The target is RsgA, a small ribosomal subunit biogenesis GTPase from Spirochaetota, shown here as a sequence that may be only one domain of the protein.

Target sequence: MNTNFESLTSLFIYGWNEYLSNAFLPYQNQGYIPLRINREGRGLFWGTDGQQQLLLERSGTFQNMQDLGIQPSPVVGDWCAVQPYASDRGLIEAVLPRGTTFHKPVVHEQYGIEGEALAVVANVEFGAIVMDAVHDFNLRRIERFVSLLHAEAIQPLLILTKIDLLEEPESYRARVLSRFPDLPVFLVDSLSAVGIQQLLSYLQPTTTLMLIGLSGAGKSTLLNCLSNAMVAKTGEVRAQDGRGRHTTTSRQLYLLPNGTILIDTPGLRAVGMNSNSGDVEESFSDIYALAQGCKFSDCTHTGEPGCAVQAALLAGEIEQDRFLNFLELRGEAQSYEEIMARRKQKDKALGKLLYHYRRGSHEYD
Starting binder sequence: MELEMMLEALERMLKVMEKIMQRIEKKINEGGGDDNEDLRKIYNELMRLFSIVYREYMKVKFKYMIEQEEDDDDDDDDD

Backbone model:
Amino acid sequence: MNTNFESLTSLFIYGWNEYLSNAFLPYQNQGYIPLRINREGRGLFWGTDGQQQLLLERSGTFQNMQDLGIQPSPVVGDWCAVQPYASDRGLIEAVLPRGTTFHKPVVHEQYGIEGEALAVVANVEFGAIVMDAVHDFNLRRIERFVSLLHAEAIQPLLILTKIDLLEEPESYRARVLSRFPDLPVFLVDSLSAVGIQQLLSYLQPTTTLMLIGLSGAGKSTLLNCLSNAMVAKTGEVRAQDGRGRHTTTSRQLYLLPNGTILIDTPGLRAVGMNSNSGDVEESFSDIYALAQGCKFSDCTHTGEPGCAVQAALLAGEIEQDRFLNFLELRGEAQSYEEIMARRKQKDKALGKLLYHYRRGSHEYD
Amino acid sequence: MELEMMLEALERMLKVMEKIMQRIEKKINEGGGDDNEDLRKIYNELMRLFSIVYREYMKVKFKYMIEQEEDDDDDDDDD
Repeated sequence: MNTNFESLTSLFIYGWNEYLSNAFLPYQNQGYIPLRINREGRGLFWGTDGQQQLLLERSGTFQNMQDLGIQPSPVVGDWCAVQPYASDRGLIEAVLPRGTTFHKPVVHEQYGIEGEALAVVANVEFGAIVMDAVHDFNLRRIERFVSLLHAEAIQPLLILTKIDLLEEPESYRARVLSRFPDLPVFLVDSLSAVGIQQLLSYLQPTTTLMLIGLSGAGKSTLLNCLSNAMVAKTGEVRAQDGRGRHTTTSRQLYLLPNGTILIDTPGLRAVGMNSNSGDVEESFSDIYALAQGCKFSDCTHTGEPGCAVQAALLAGEIEQDRFLNFLELRGEAQSYEEIMARRKQKDKALGKLLYHYRRGSHEYD
Repeated sequence: MELEMMLEALERMLKVMEKIMQRIEKKINEGGGDDNEDLRKIYNELMRLFSIVYREYMKVKFKYMIEQEEDDDDDDDDD
């Protein structure tokens, strides 16, 4: 913080707004303070309001509200109502309403999707798709990530990395824009910092950005570049660990020099596609519109007679790669919906077993 | 110069708005916090405007920081 502003401005630096302020009013009268979760691990949380950082635990009241389904599990990016009880400690009493929530599927393939999609981060406005322009440029994968972000009401942008290895990097921008004319595209060399100022100038102050993309896309190098850009000149929130080095690993939420908030958590690094039929329909609305011309209402668009989608594909009105990506995501969404329907019937029984199995069986003691 | 003057003006606006919001918040809390619908509406609108002004302040501040970095080679004065 580099002004004479009071604590309210500190909250805005970390993404506070009037919607959150209204939701917080009942807690303000109880002496609670608002903190944004900037790190999570092993059932513990850390939160900040720009003036302080507290180590947080969930209160007993909060845990009871979670058991009743009234409160969610806190994640990085959440704003919480906190009861401080020591100079560096507090209790989470409530999670304030989320503007957005980014989810991923549960990883246990052996059991299918184990429960509903898990929240990973909250209150994210922008999602940056990070892609290696040299080794992994793929328009279908861009479509999949754009669909994922749109499903969560998160605004996408594309960052093409390693452009120093390309002879004509602007041709990649042109290819992306021909297919996604509204997608902002940034060409970046994270080692030399080429393109970083343009990216930072585009990003909105007080808004929250997350990075997504495949392993090896350059997310870690980009994060280090953004974290180190102008750090010495802004100088404030970057605590050193006592050995004289900057430790970004102690936090999962960062302030960038332009006032944008960046979230990077282990959960984000393993992002997969989590889509349902409604999300696929919105992302491929052109294909669904053409499908209304199909002869049969149950057409799968894979070779049926009178298929308007196949006709459009053959006429070149739909790119083949876009059509193949549509089929893949639709198949995933259909399987996901079937699994979630089965899980919903089992969640009542499993929830009772987990409640009893976890120390929640205190009720039987 | 022009960025510096804009930055100072925006900073003054933010400080005044923050003081006004603090006074309104105090009045809401003194009234018990539940019967001050008009004050809450005014407070919310001020918060919305504050957010808009603060974002502009940060944009101007970032441009100013970039210009200072580019000017580090020369001392002073274009007069």

Every structure and every binding effect described here was computed, not measured, and any of them could be wrong.

The first variant carried Y54V, on the binder's second helix, and it outperformed the starting design in silico by a wide margin. Y54 had lain against the target's T9, I13 and T206. V54 gave up T9 and T206, kept I13 and picked up F12. A likely reason is that valine, small and wholly nonpolar, suits the greasy pair F12 and I13 better than a tyrosine with its polar hydroxyl. Nearby, the binder's F50 gained contact with L8 and its M58 with I13, while R55 lost a hydrogen bond to the backbone of P205. Y54V was carried forward, and this variant became the incumbent.

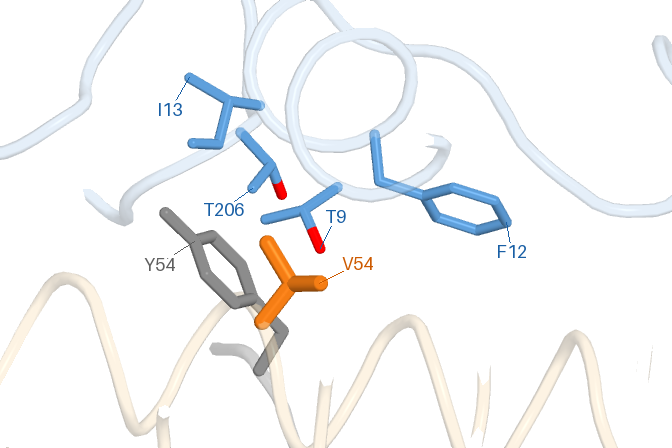
Close-up of Y54V, with the old side chain in gray, the new one in orange and the target's T9, F12, I13 and T206 in blue. Each close-up shows one of several predicted models, with close polar atoms joined by dashes; the text follows the consensus of the predictions, so the two can differ.

Next came E25Y, on the binder's first helix, and the calculation scored it about level with the incumbent. E25 had both hydrogen-bonded to and rested on the target's Q28. Y25 still rested on Q28, added L25, and exchanged the old hydrogen bond for one to the target's N29. One polar contact replaced another, which may be why the predicted affinity hardly moved. The incumbent kept E25.

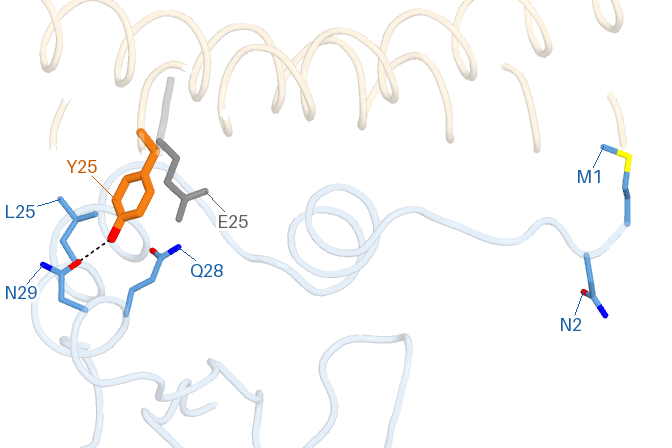
Close-up of E25Y with the target's M1, N2, L25, Q28 and N29.

S51E, in the middle of the second helix, was predicted to leave binding essentially unchanged. Both the serine and the longer, charged glutamate touched the target's F12. The visible difference was next door, where the binder's N44 lost its hydrogen bond to the target's N22 and settled against the target's E18 instead. The two shifts may roughly cancel. S51 stayed in the incumbent.

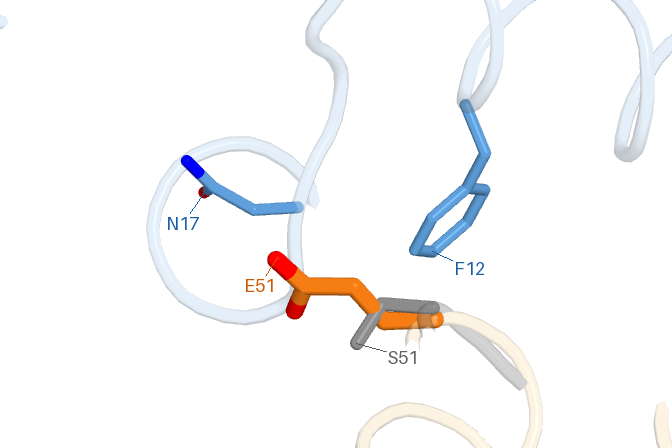
Close-up of S51E with the target's F12 and N17.

The variant E25K/M47F/I66Y combined one substitution on the first helix with two on the second, and it was predicted to weaken binding. K25 kept a hydrogen bond to the target's Q28 but no longer rested on it. F47 actually reached more of the target than M47 had, adding N17 and S21 to F12 and E18. At position 66, at the edge of the interface, both isoleucine and tyrosine made only marginal contact. Elsewhere, N44 lost its hydrogen bond to the target's N22, and V54 lost its contact with I13. Those losses may outweigh what F47 gained, but the three substitutions were not separated, so none can be blamed alone. The incumbent was unchanged.

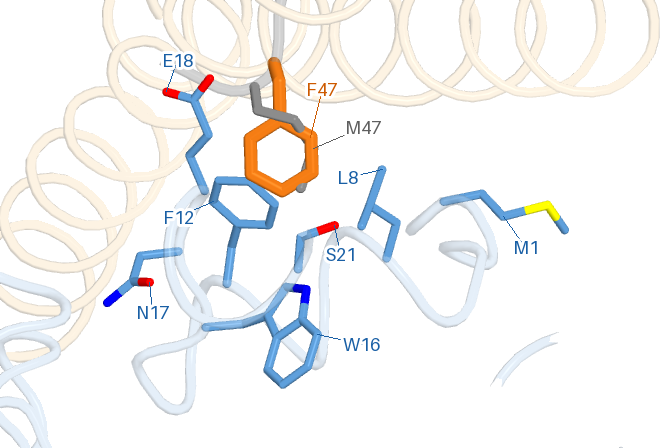
Close-up of M47F with the target's M1, L8, F12, W16, N17, E18 and S21.

F62W, toward the far end of the second helix, came out on a par with the incumbent. F62 had nestled against the target's L200, P257 and N258, and W62 held all three while also reaching S201. Both side chains are large, flat and aromatic, which probably explains why this patch accepted either. F62 was retained.

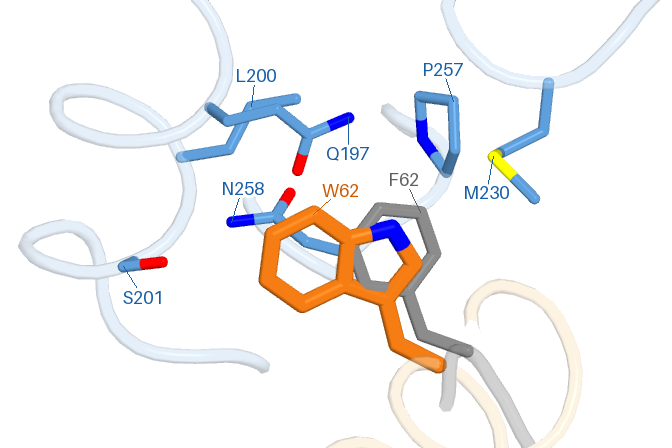
Close-up of F62W with the target's Q197, L200, S201, M230, P257 and N258.

N29Q, at the end of the first helix, had no appreciable predicted effect. The binder's N29 had only grazed the target's own N29, and Q29 did little more, brushing Q28 and N29. The two side chains carry the same amide group, and a position with so little contact has little to lose or gain. The incumbent kept N29.

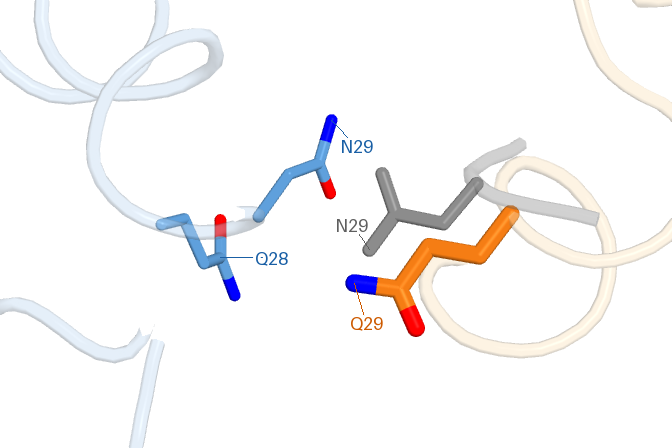
Close-up of N29Q with the target's Q28 and N29.

M65L, near the end of the second helix, was neither favored nor disfavored by the calculation. M65 had made a glancing contact with the target's T234, and L65 made a similarly slight one with M230. This swaps one nonpolar side chain for another at the rim, so a flat result is unsurprising. M65 stayed.

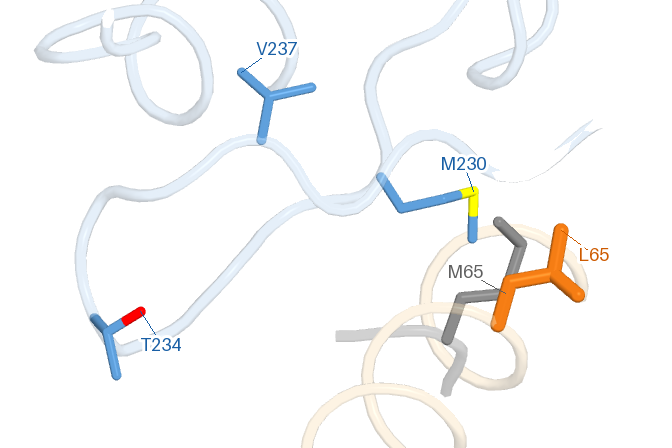
Close-up of M65L with the target's M230, T234 and V237.

The variant E18K/M58G/I66T was strongly disfavored by the calculation, falling far below the incumbent. In the incumbent, the binder's E18 hydrogen-bonded to the backbone of L8 and T9 and to T9 itself, and also lay against S7 and L8. M58 covered I13 and P205, and I66 sat at the margin. The model of the new variant was too uncertain for its contacts to be read. Reversing the charge at position 18 and removing the side chain at position 58 plausibly both hurt, but their shares cannot be told apart. The incumbent stood.

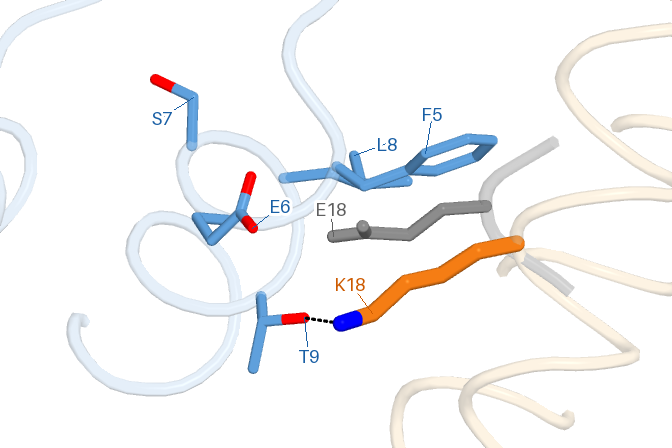
Close-up of E18K with the target's F5, E6, S7, L8 and T9.

M47L/S51E/M58L, all on the second helix, outperformed the incumbent in silico by a clear margin. Yet the contacts at the three positions barely changed: L47 still met the target's F12 and E18, E51 still met F12, and L58 still met I13 and P205. Around them, N44 again traded its hydrogen bond with the target's N22 for contact with E18, V54 lost I13, and K59 lost a hydrogen bond to Q204. On paper that is a net loss, so the contacts do not explain the predicted gain. S51E had been neutral alone, which hints that the leucines matter, singly or in combination, but neither was tested by itself. All three substitutions were carried forward beside V54 in a new incumbent.

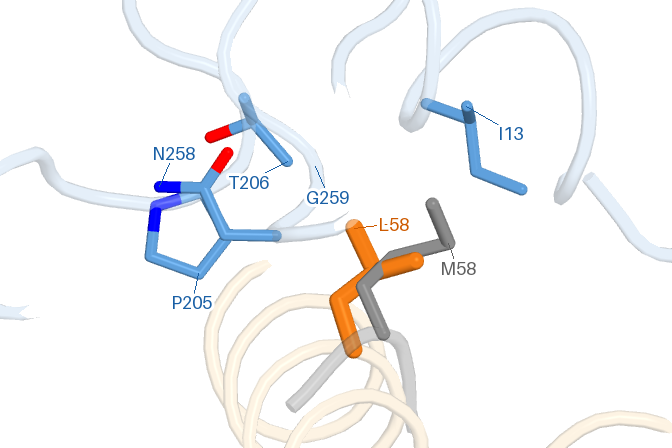
Close-up of M58L with the target's I13, P205, T206, N258 and G259.

F50A, tested by itself on the second helix, was expected to reduce affinity. F50 had spanned the target's L8, T9 and F12, whereas A50 reached only F12. The binder's L47 gained contact with S21, which evidently did not make up the difference. The simplest inference is that alanine is too small to fill the space a phenylalanine occupied among these residues. The incumbent kept F50.

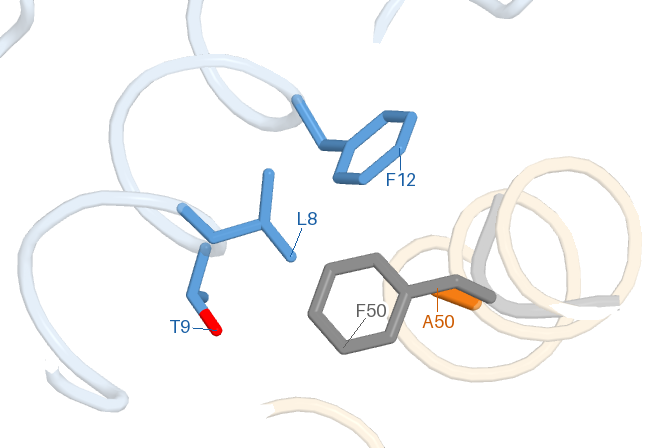
Close-up of F50A with the target's L8, T9 and F12.

In the variant E18D/E51A/F62L, three side chains became shorter or smaller, and the predicted effect was negative. E18 had hydrogen-bonded to the backbone of S7 and L8 and to T9, despite sitting near the like-charged E6. D18 kept only the backbone of L8 and some contact with that residue. A51 still touched F12, and L62 kept P257 and N258 but lost L200. Lost reach at positions 18 and 62 is a reasonable suspect, though the combination does not show how much each contributed. The incumbent was left as it was.

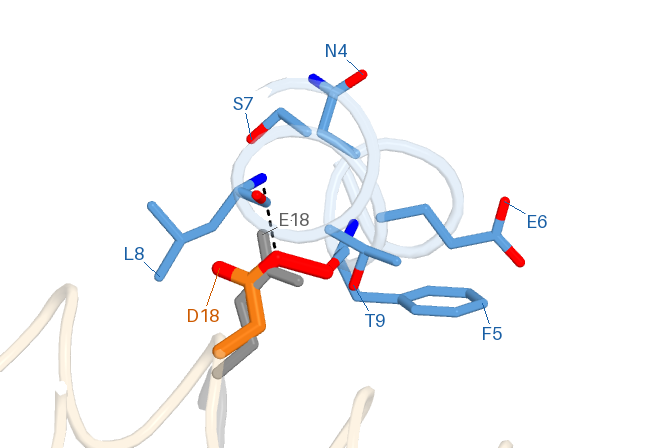
Close-up of E18D with the target's N4, F5, E6, S7, L8 and T9.

F62W was then tried again, now on the newer incumbent, and once more the prediction was close to a tie. W62 lay against the same L200, P257 and N258 as F62. The binder's M65 lost M230 and its I66 lost Q197, both peripheral contacts. As before, one large aromatic seems able to stand in for the other. F62 remained.

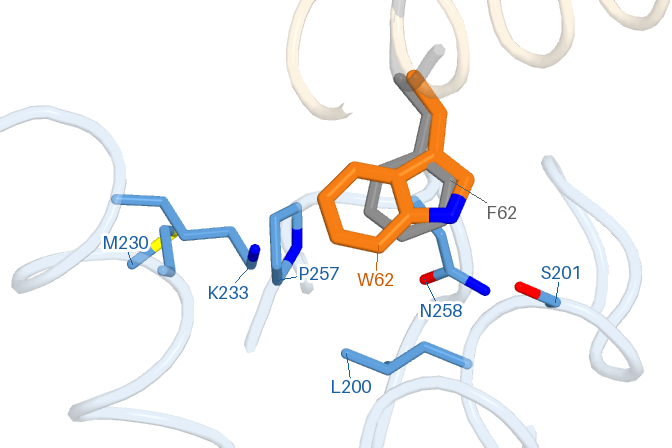
Close-up of F62W with the target's L200, S201, M230, K233, P257 and N258.

E11K/Q22K/F62W put two lysines on the first helix alongside the same tryptophan, and its predicted affinity matched the incumbent's. K11 rested on the target's F5 just as E11 had. Q22 had made no lasting contact with the target, while K22 formed a salt bridge with E6. W62 again kept L200, P257 and N258. The new pairing of opposite charges is sensible chemistry, but it brought no visible predicted benefit, and the contacts do not say why. None of the three was adopted.

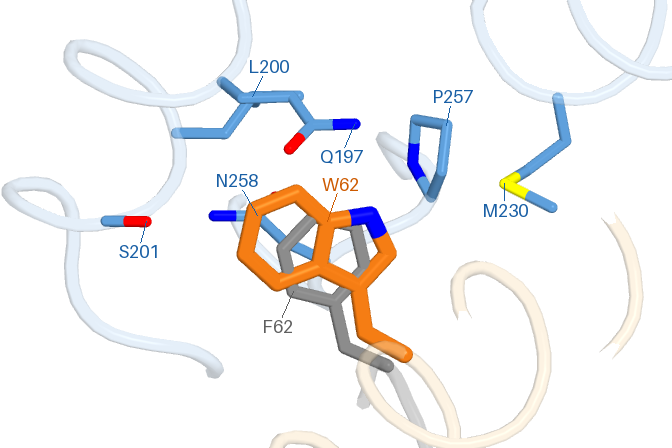
Close-up of F62W, from the variant that also carried E11K and Q22K, with the target's Q197, L200, S201, M230, P257 and N258.

The variant L14N/L47G/R55K changed one residue on the first helix and two on the second, and it underperformed the incumbent in silico by a large margin. L14 had rested on the target's F5, but N14 only skimmed T9. L47 had covered F12 and E18, and G47 left just a trace of contact with either. R55 had hydrogen-bonded to T206 and to the backbone of P205. K55 kept contact with both residues but lost those hydrogen bonds. A few small contacts appeared elsewhere, including the binder's Y43 on S21. Losing nonpolar cover at two positions probably weighed heavily, though the trial cannot rank the three changes. The incumbent was kept.

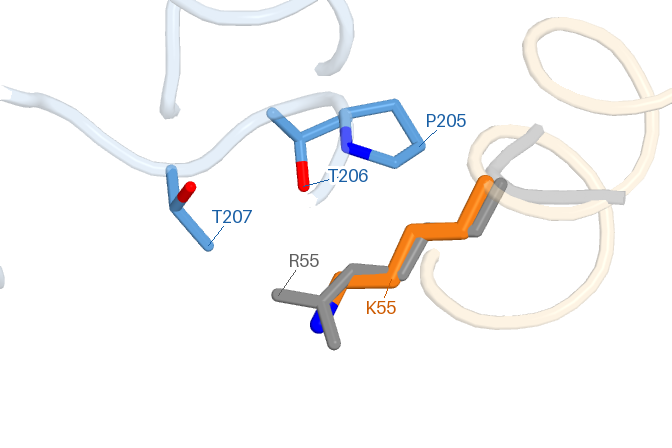
Close-up of R55K with the target's P205, T206 and T207.

E11H, on the first helix, was predicted to bind about as well as the incumbent. H11 rested on the target's F5, as E11 had, and nothing else of note moved. Glutamate, lysine and histidine have now all touched F5 here without a predicted shift, so charge at this position seems to matter little. E11 stayed.

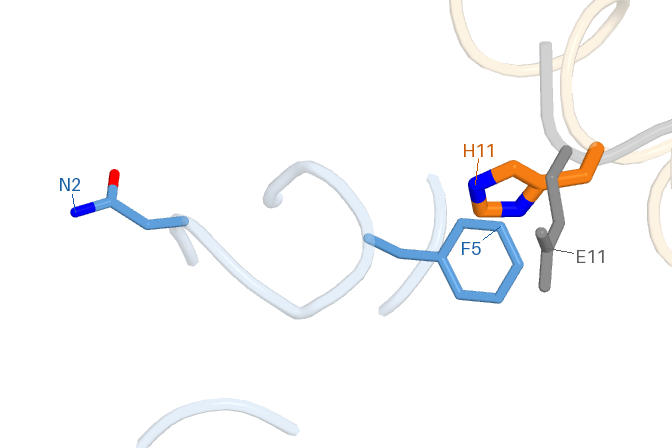
Close-up of E11H with the target's N2 and F5.

The overall best was therefore the variant carrying Y54V, M47L, S51E and M58L, which was predicted to bind far better than the starting design.

Final binder sequence: MELEMMLEALERMLKVMEKIMQRIEKKINEGGGDDNEDLRKIYNELLRLFEIVVREYLKVKFKYMIEQEEDDDDDDDDD

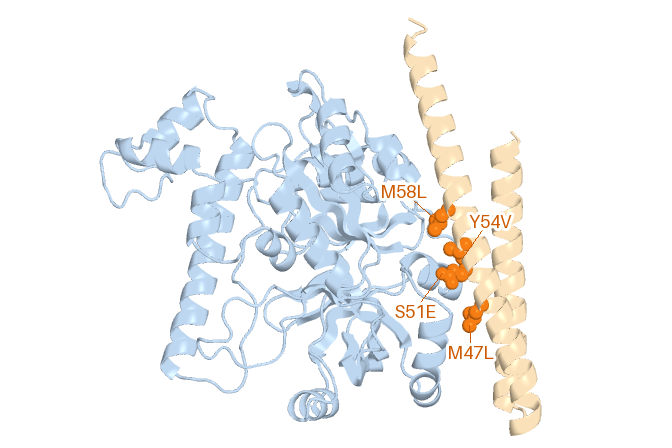
The whole final complex, with the target in pale blue, the binder in pale orange and the side chains that differ from the start as orange spheres.

Taken together, the predictions favor a binder whose second helix lays a nonpolar face over the target's L8, F12, I13 and P205. The best-supported positions are 54, where valine was strongly preferred to tyrosine, and 50, where phenylalanine was preferred to alanine; each was tested alone. Position 62 wants a large aromatic, and phenylalanine and tryptophan served equally. Leucine at 47 and 58 belongs to the best design, but its benefit was seen only in combination. Position 51 accepted serine or glutamate.

On the first helix, the predictions favor keeping glutamate at 18, for its hydrogen bonds around S7, L8 and T9, and leucine at 14, against F5. On the second, arginine at 55 is worth keeping for its hydrogen bonds at P205 and T206. The evidence for these three is softer, since their replacements were tried only alongside other changes. Positions 11, 29 and 65 tolerated the swaps tried and are poor places to look for large gains, as is 25, although lysine there appeared only in a losing combination.

What to avoid, on these predictions, is shrinking the side chain at 50, and, with less certainty, putting glycine at 47 or 58, a polar residue at 14, or a lysine or a shorter acid at 18. Contact counts also deserve caution: a variant that gained contacts at one position still lost overall, and the leucine-bearing variant improved while its listed contacts thinned.